Interviewer: What surface does the binder cover on this target, a phasin family protein from Rhodospirillales?

Designer: A long, mostly helical face with both nonpolar and polar side chains, against which the minibinder lays two helices. All structures and outcomes here are computed predictions, not measurements.

Interviewer: The target is: MVAKKTTSAAAADKIEETVAAGKETVEAAVKATQDVAQKSYDQAVVLMKENAEKAQKAIYGGYDEYATLGKANYDAYVTAMNVWSKGFEAIGKELYAFSQDSVETSVEAGKSAMACKTVSDLLELQNDVSKKNYDKTIEELTKISEMSVKTANEAMKPIQDSLTGTFEKLTKPIAA

The starting binder is: SIPRQRAVIRSAEQQKRNNDAQFRKLRRIVRKAGGDPELTRLIDAMQAGVDAFDDSMLDSLRAILDAMIAADRAINN

Backbone model:
């Protein structure tokens, strides 16, 4: 009686530990991706603002074309930051859903462990839950990676559009 | 999955190549228009920012792949 209950509780604790490790791994990947993207993006925005200001002060007398290019580039970066903000919101909602699924998995596995009749049943349950949790963690990491690249591509679009506008302005001949 | 993560990395690599090609095209236009050094410096700054972002994203995606491979080996050993 006591030995079986202690073994079931130990199996349930091990399962909870395994699920928590998967959850922590996904949380760390999301955090790292957000930190790298945000830091790199903030550095790019600062650099472009500084160079847009330098272009406005160019020794050629503050060309109106340079001021127009600087503003367009700044506006494109603001738009791209808004796209990133929406993408990070979606990633956060995905992480929240995964965290709730992890809790449900731990609860159901704990109930199953308490219902097991043999040590062999407990070991099989622990193995099955660990394998399922590994598979879920790998799939979630992949999904977060896919969402991050998709968001990056969408954020790049306003910057690419700004480059196209710059390209058009630079290639138009000065008409007489 | 490991194959899907590799596909994500390939997509990010292609996007980096697309960005590089865009900056090469813009530099050619500036050179043909007289090679204004302030416009060239602006393009340099824009490319540096885009390169830093692309490289950081690839580093993160590859670190995730490495973790997936390590976990797979642990499961299969």
């Amino acid at each position: 009686m006591v030995a079986k209950k202690t073994t079931s509780a130990a199996a349930a604790d091990k399962i909870e530990e395994t699920v928590a490790a998967g959850k922590e791994t996904v949380e760390a990947a999301v955090k790292a991706t957000q930190d790298v993207a945000q830091k790199s993006y903030d550095q790019a925005v600062v650099l472009m603002k500084e160079n847009a200001e330098k272009a406005q002060k160019a020794i050629y007398g503050g060309y109106d074309e340079y001021a127009t290019l600087g503003k367009a580039n700044y506006d494109a970066y603001v738009t791209a930051m808004n796209v990133w903000s929406k993408g990070f919101e979606a990633i956060g909602k995905e992480l929240y859903a995964f965290s709730q699924d992890s809790v449900e998995t731990s609860v159901e596995a704990g109930k199953s462990a308490m219902a097991c009749k043999t040590v062999s049943d407990l070991l099989e349950l622990q193995n099955d839950v660990s394998k399922k949790n590994y598979d879920k963690t790998i799939e979630e990491l992949t999904k977060i990676s896919e969402m991050s690249v998709k968001t990056a591509n969408e954020a790049m679009k306003p910057i690419q559009d700004s480059l196209t506008g710059t390209f058009e302005k630079l290639t138009k001949p000065i008409a007489a | 999955s490991i194959p899907r993560q590799r596909a994500v990395i390939r997509s990010a690599e292609q996007q980096k190549r697309n960005n590089d090609a865009q900056f090469r095209k813009l530099r050619r236009i500036v050179r043909k228009a007289g090679g204004d050094p302030e416009l060239t410096r602006l393009i340099d700054a824009m490319q540096a920012g885009v390169d830093a972002f692309d490289d950081s994203m690839l580093d993160s995606l590859r670190a995730i792949l490495d973790a997936m491979i390590a976990a797979d080996r642990a499961i299969n050993n």

How do Q22S, S60D and D66A together alter the interaction?

Designer: The predicted interaction is enhanced, making this the best design so far. The pose shifts, and Ser22, on the binder's first helix, rests against the target's Gln160. Asp60 and Ala66, on its second, make no lasting contact. No single edit can take the credit.

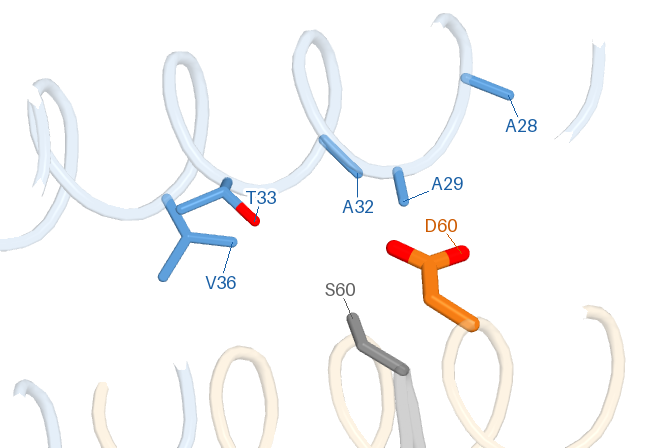
S60D near the target's Ala29, Thr33 and Val36, with the old side chain gray, the new one orange and target residues blue. Only one of the repeated predictions is pictured each time, with dashes for its possible hydrogen bonds; some don't hold up in repeat predictions, and the text doesn't count them.

Interviewer: Imagine adding L26Y and A74L. How would affinity compare?

Designer: Predicted affinity is higher, and both edits stay. Leu26, on the first helix, lay against the target's Leu163 and Phe167. Tyrosine keeps that packing and adds hydrogen bonds to Thr164 and the Gln160 backbone. Position 74 makes no steady contact either way, so tyrosine is the likelier cause.

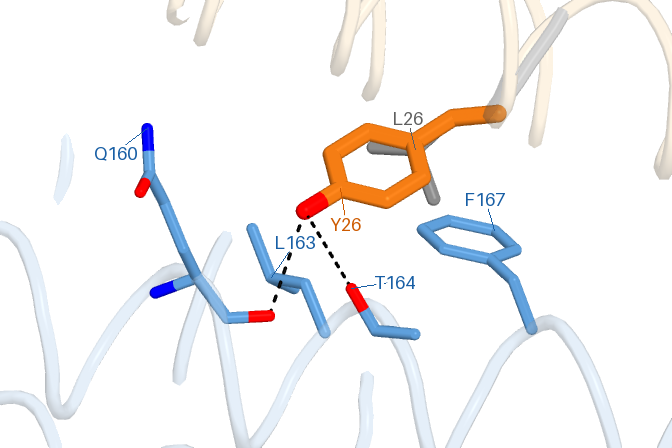
L26Y beside the target's Gln160, Leu163, Thr164 and Phe167.

Interviewer: Does A12L improve complementarity?

Designer: No, predicted binding worsens greatly. Ala12, on the first helix, only grazes the target's Val149. Leucine presses against it and the pose moves, suggesting there is little room here.

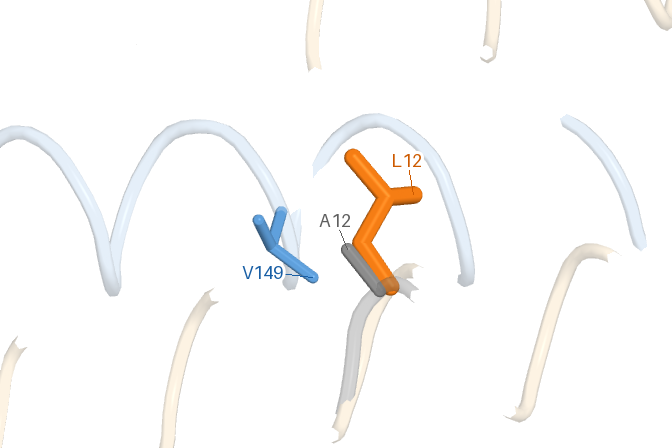
A12L beside the target's Val149.

Interviewer: What do Y26L, L39I and L42F do?

Designer: The modelled interaction is greatly diminished. The binder loses Tyr26's hydrogen bonds and changes pose. On its second helix, Ile39 meets the target's Phe167, while position 42 leaves Glu65 and Leu69 for Asn51 and Lys54. The edits' effects cannot be separated.

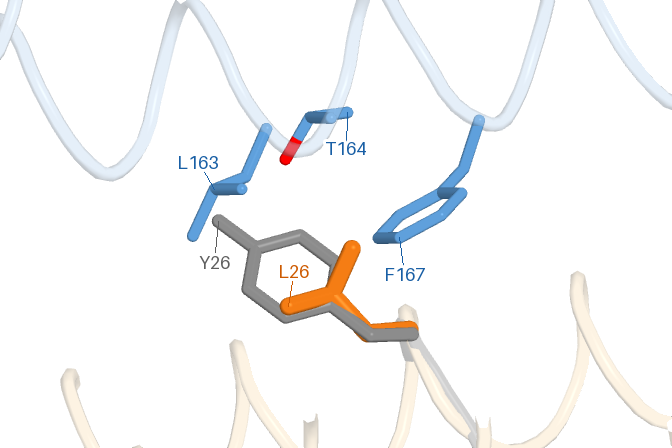
Y26L beside the target's Leu163, Thr164 and Phe167.

Interviewer: How does a variant with only L42K compare?

Designer: Expected affinity is much higher, and it becomes the best design so far. Leu42 lay against the target's Glu65 and Leu69. Lysine still packs against Leu69, while forming a salt bridge with Glu65 and a hydrogen bond to Thr68. A long carbon chain with a charged tip appears to suit this mixed patch.

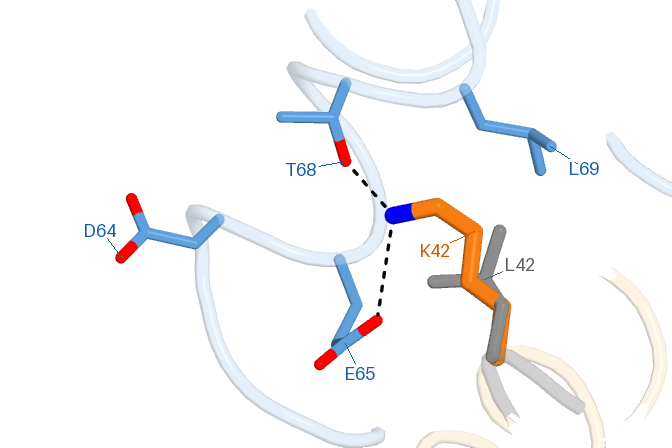
L42K among the target's Asp64, Glu65, Thr68 and Leu69.

Interviewer: Do M57Y and M68L improve the fit?

Designer: No, predicted binding is far worse. Both lie on the second helix. Tyr57 gains hydrogen bonds to the target's Ser148 and Val149 but loses methionine's contact with Ala152. Leu68 keeps Ile138 and Leu141 but loses Thr142 and a backbone hydrogen bond to Tyr134. Flexible methionine may fit better at either site.

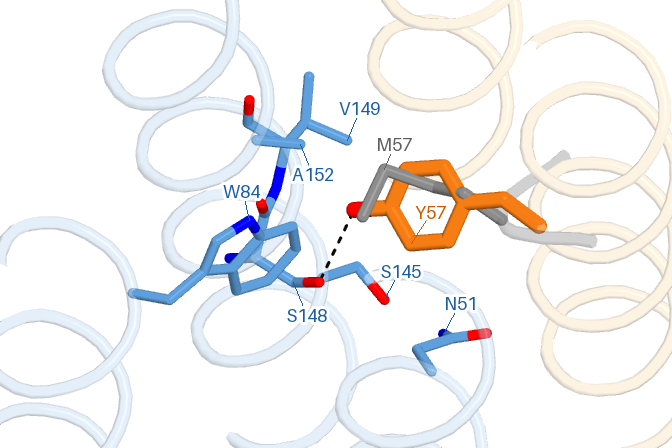
M57Y near the target's Ser148, Val149 and Ala152.

Interviewer: What is the effect of S11R, Y26L and M46F?

Designer: The computed interaction is much diminished. Arg11, on the first helix, gains a salt bridge to the target's Glu146, but Tyr26's hydrogen bonds disappear. Met46, on the second helix, spanned the target's Tyr66, Leu69, Leu163 and Phe167; phenylalanine reaches only Ile159 and Leu163. Either loss could matter.

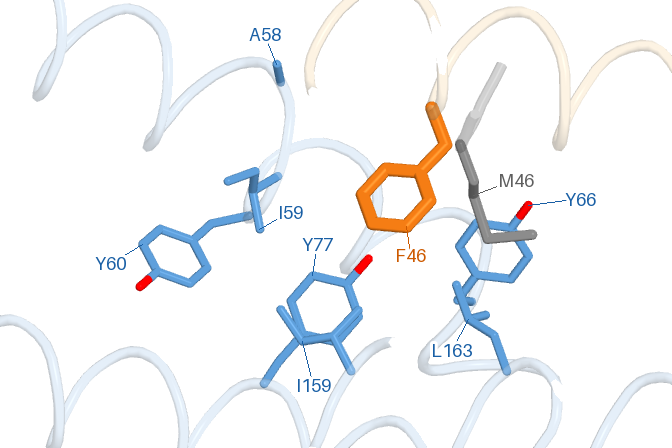
M46F near the target's Tyr66, Ile159 and Leu163.

Interviewer: And affinity with S1F, A33V and M46F?

Designer: It is predicted to be much lower. At the binder's N-terminus, Phe1 trades backbone hydrogen bonds to the target's Glu139 and Thr142 for packing on Ile138 and Glu139. Val33, on the first helix, adds contact with Thr171. Phe46 again misses much of methionine's patch, making it a suspect, though it is never tried alone.

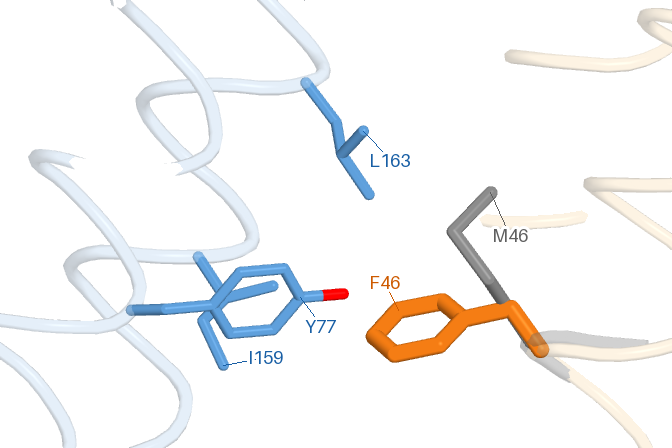
M46F near the target's Tyr77, Ile159 and Leu163.

Interviewer: Do Q5Y, V50M and F53M improve complementarity?

Designer: No, modelled binding worsens sharply. Tyr5, on the first helix, gives up glutamine's hydrogen bond to the target's Ser145. On the second helix, both new methionines lose the target's Tyr60, and position 53 also loses Trp84. Weaker packing against those rings may contribute.

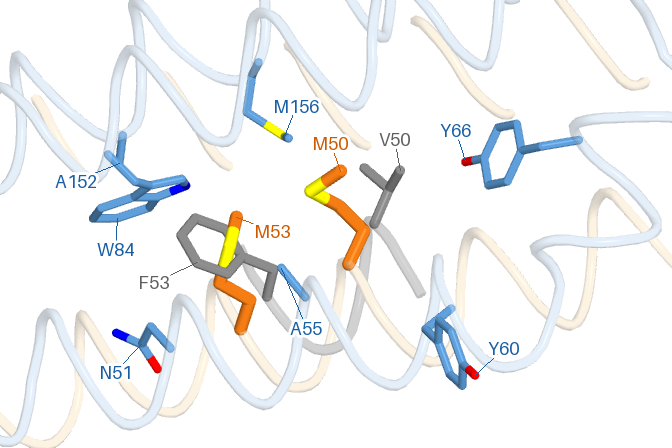
F53M and V50M near the target's Tyr60, Trp84 and Met156.

Interviewer: How does M46Q alone alter the interaction?

Designer: The predicted interaction is greatly diminished. Glutamine hydrogen-bonds to the backbone of the target's Ala58 and abandons methionine's hydrophobic partners. The two side chains are similar in length, so this site seems to need nonpolar character.

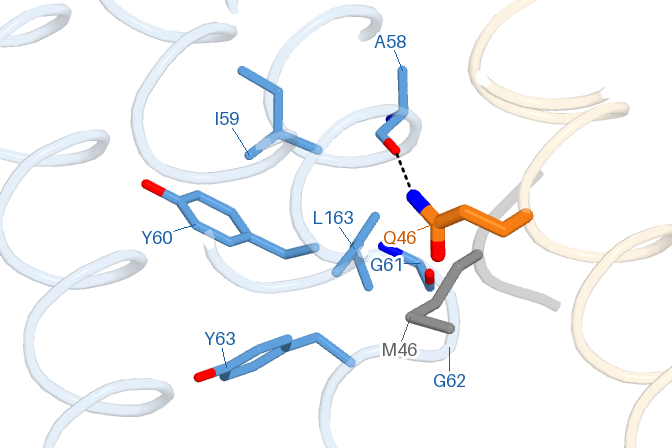
M46Q near the target's Ala58, Tyr60 and Leu163.

Interviewer: How would D72N compare?

Designer: Predicted affinity is lower. Late in the second helix, asparagine packs and hydrogen-bonds with the target's Tyr134 just as aspartate did. The lost charge may matter, but these contacts do not explain the drop.

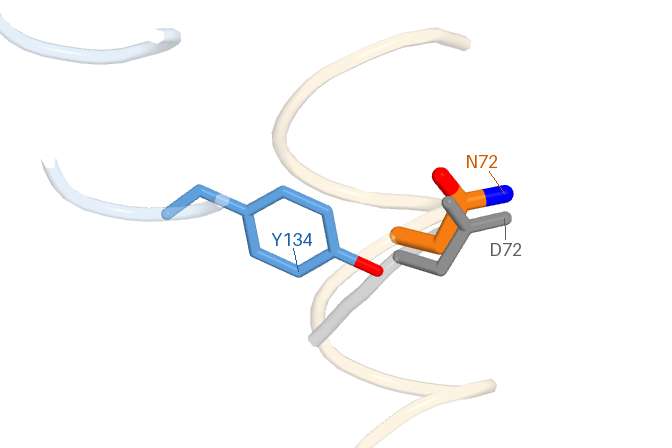
D72N beside the target's Tyr134.

Interviewer: Does K42F improve the fit?

Designer: No, expected binding is far worse. The ring cannot replace lysine's bonds to the target's Glu65 and Thr68. It settles against Asn51, Leu163 and Phe167 in a shifted pose, as though losing the charge removes an anchor.

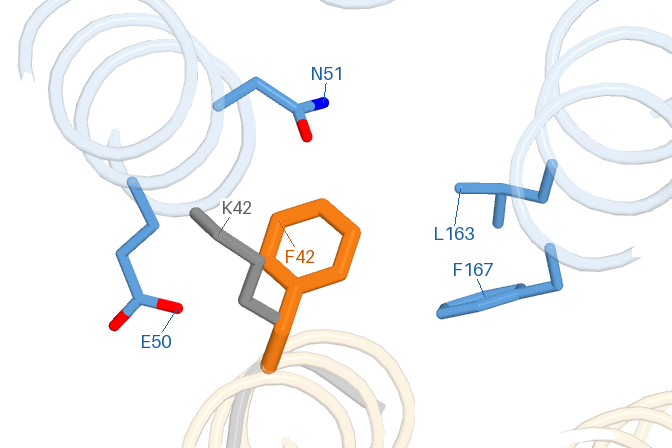
K42F near the target's Asn51, Leu163 and Phe167.

Interviewer: What do Q5A and A71R do?

Designer: The modelled interaction is much diminished. Ala5 loses the hydrogen bond to the target's Ser145. Arg71, on the second helix, keeps alanine's contact with Tyr134 and adds a salt bridge to Asp135. The lost bond or the added bulk could be responsible.

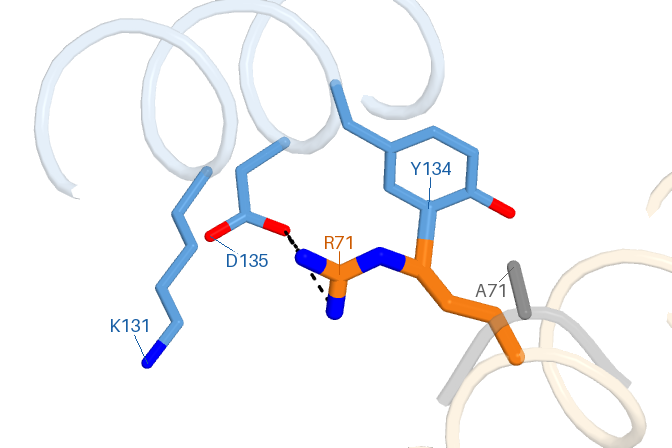
A71R near the target's Lys131, Tyr134 and Asp135.

Interviewer: And affinity with K42H?

Designer: It is predicted to be lower, though less drastically than with phenylalanine. Histidine hydrogen-bonds to the target's Glu65 and touches Thr68, but the salt bridge and Leu69 contact are gone. Being shorter and mostly neutral, it probably replaces lysine only in part.

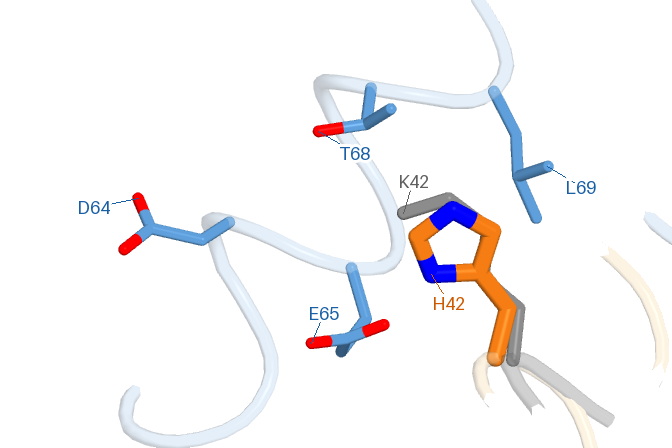
K42H among the target's Asp64, Glu65, Thr68 and Leu69.

Interviewer: Do A12Q and V30W improve complementarity?

Designer: No, computed binding worsens greatly. Gln12 merely brushes the target's Val149 and Asn153. Further along the first helix, Trp30 exchanges valine's contact with Phe167 for Leu170. Either larger side chain may fit poorly.

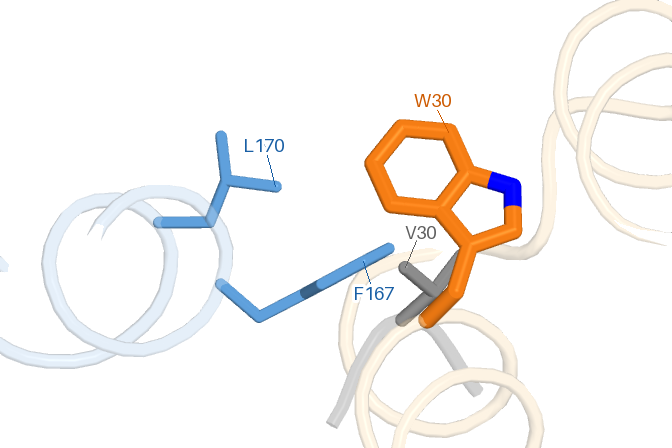
V30W beside the target's Phe167 and Leu170.

Interviewer: How do Q15L, I29F and L61T alter the interaction?

Designer: The predicted interaction is diminished. On the first helix, Leu15 adds contact with the target's Met156, and Phe29 swaps Leu170 for Glu168. On the second, Thr61 loses leucine's packing against Ser145 and Val149. The lost nonpolar contacts may outweigh the gain.

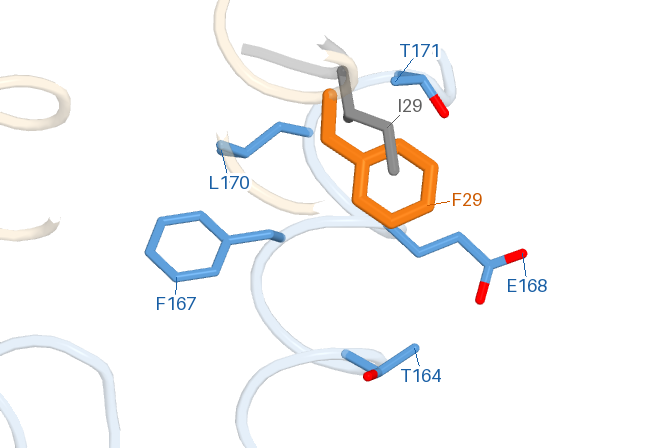
I29F near the target's Phe167, Glu168, Leu170 and Thr171.

Interviewer: How would V8F compare?

Designer: Expected affinity is lower. Val8, on the first helix, nestles against the target's Ser145, Glu146 and Val149. Phenylalanine loses Val149, suggesting that a compact side chain fits better.

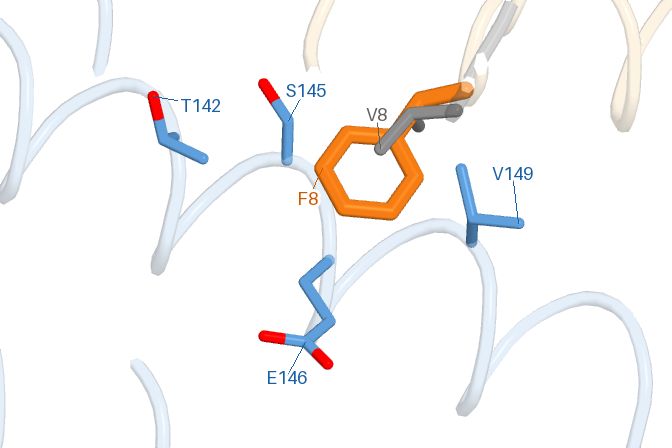
V8F near the target's Ser145, Glu146 and Val149.

Interviewer: Which design comes out best overall?

Designer: The one carrying Q22S, L26Y, L42K, S60D, D66A and A74L. It is predicted to bind far better than the start, with a confidently modelled interface.

Its sequence is: SIPRQRAVIRSAEQQKRNNDASFRKYRRIVRKAGGDPELTRKIDAMQAGVDAFDDSMLDDLRAILAAMIAADRLINN

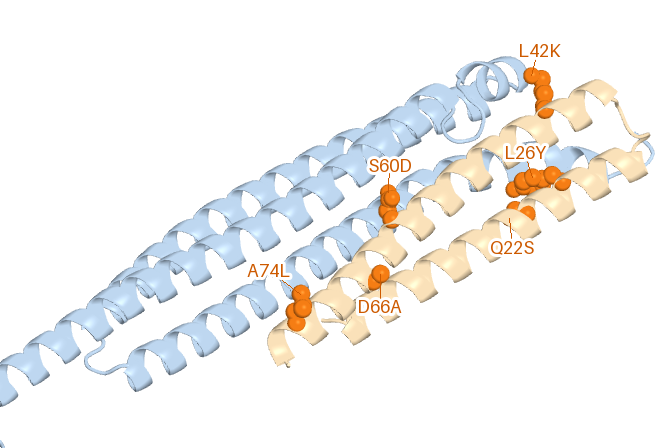
The final complex, with the target pale blue, the binder pale orange and side chains that differ from the start as orange spheres.

Interviewer: What does this target want from a binder?

Designer: The predictions favor nonpolar packing edged by well-placed polar groups. Single edits support the binder's Lys42 against the target's Glu65, Thr68 and Leu69, and flexible, nonpolar Met46 between Tyr66 and Phe167. They also favor compact Val8 and Ala12 near the target's Val149, and Asp72 at Tyr134.

Combined edits suggest, less firmly, keeping the binder's Tyr26 for both packing and hydrogen bonding, Gln5 for its hydrogen bond, and Ile29, Val30, Val50, Phe53, Met57, Leu61 and Met68 for nonpolar contact.

The predictions disfavor extra bulk at binder positions 8 and 12, a polar residue at 46, and losing the charge at 42 or 72. They also warn against judging an edit by a new hydrogen bond or salt bridge alone, since several variants gain one and still fare worse.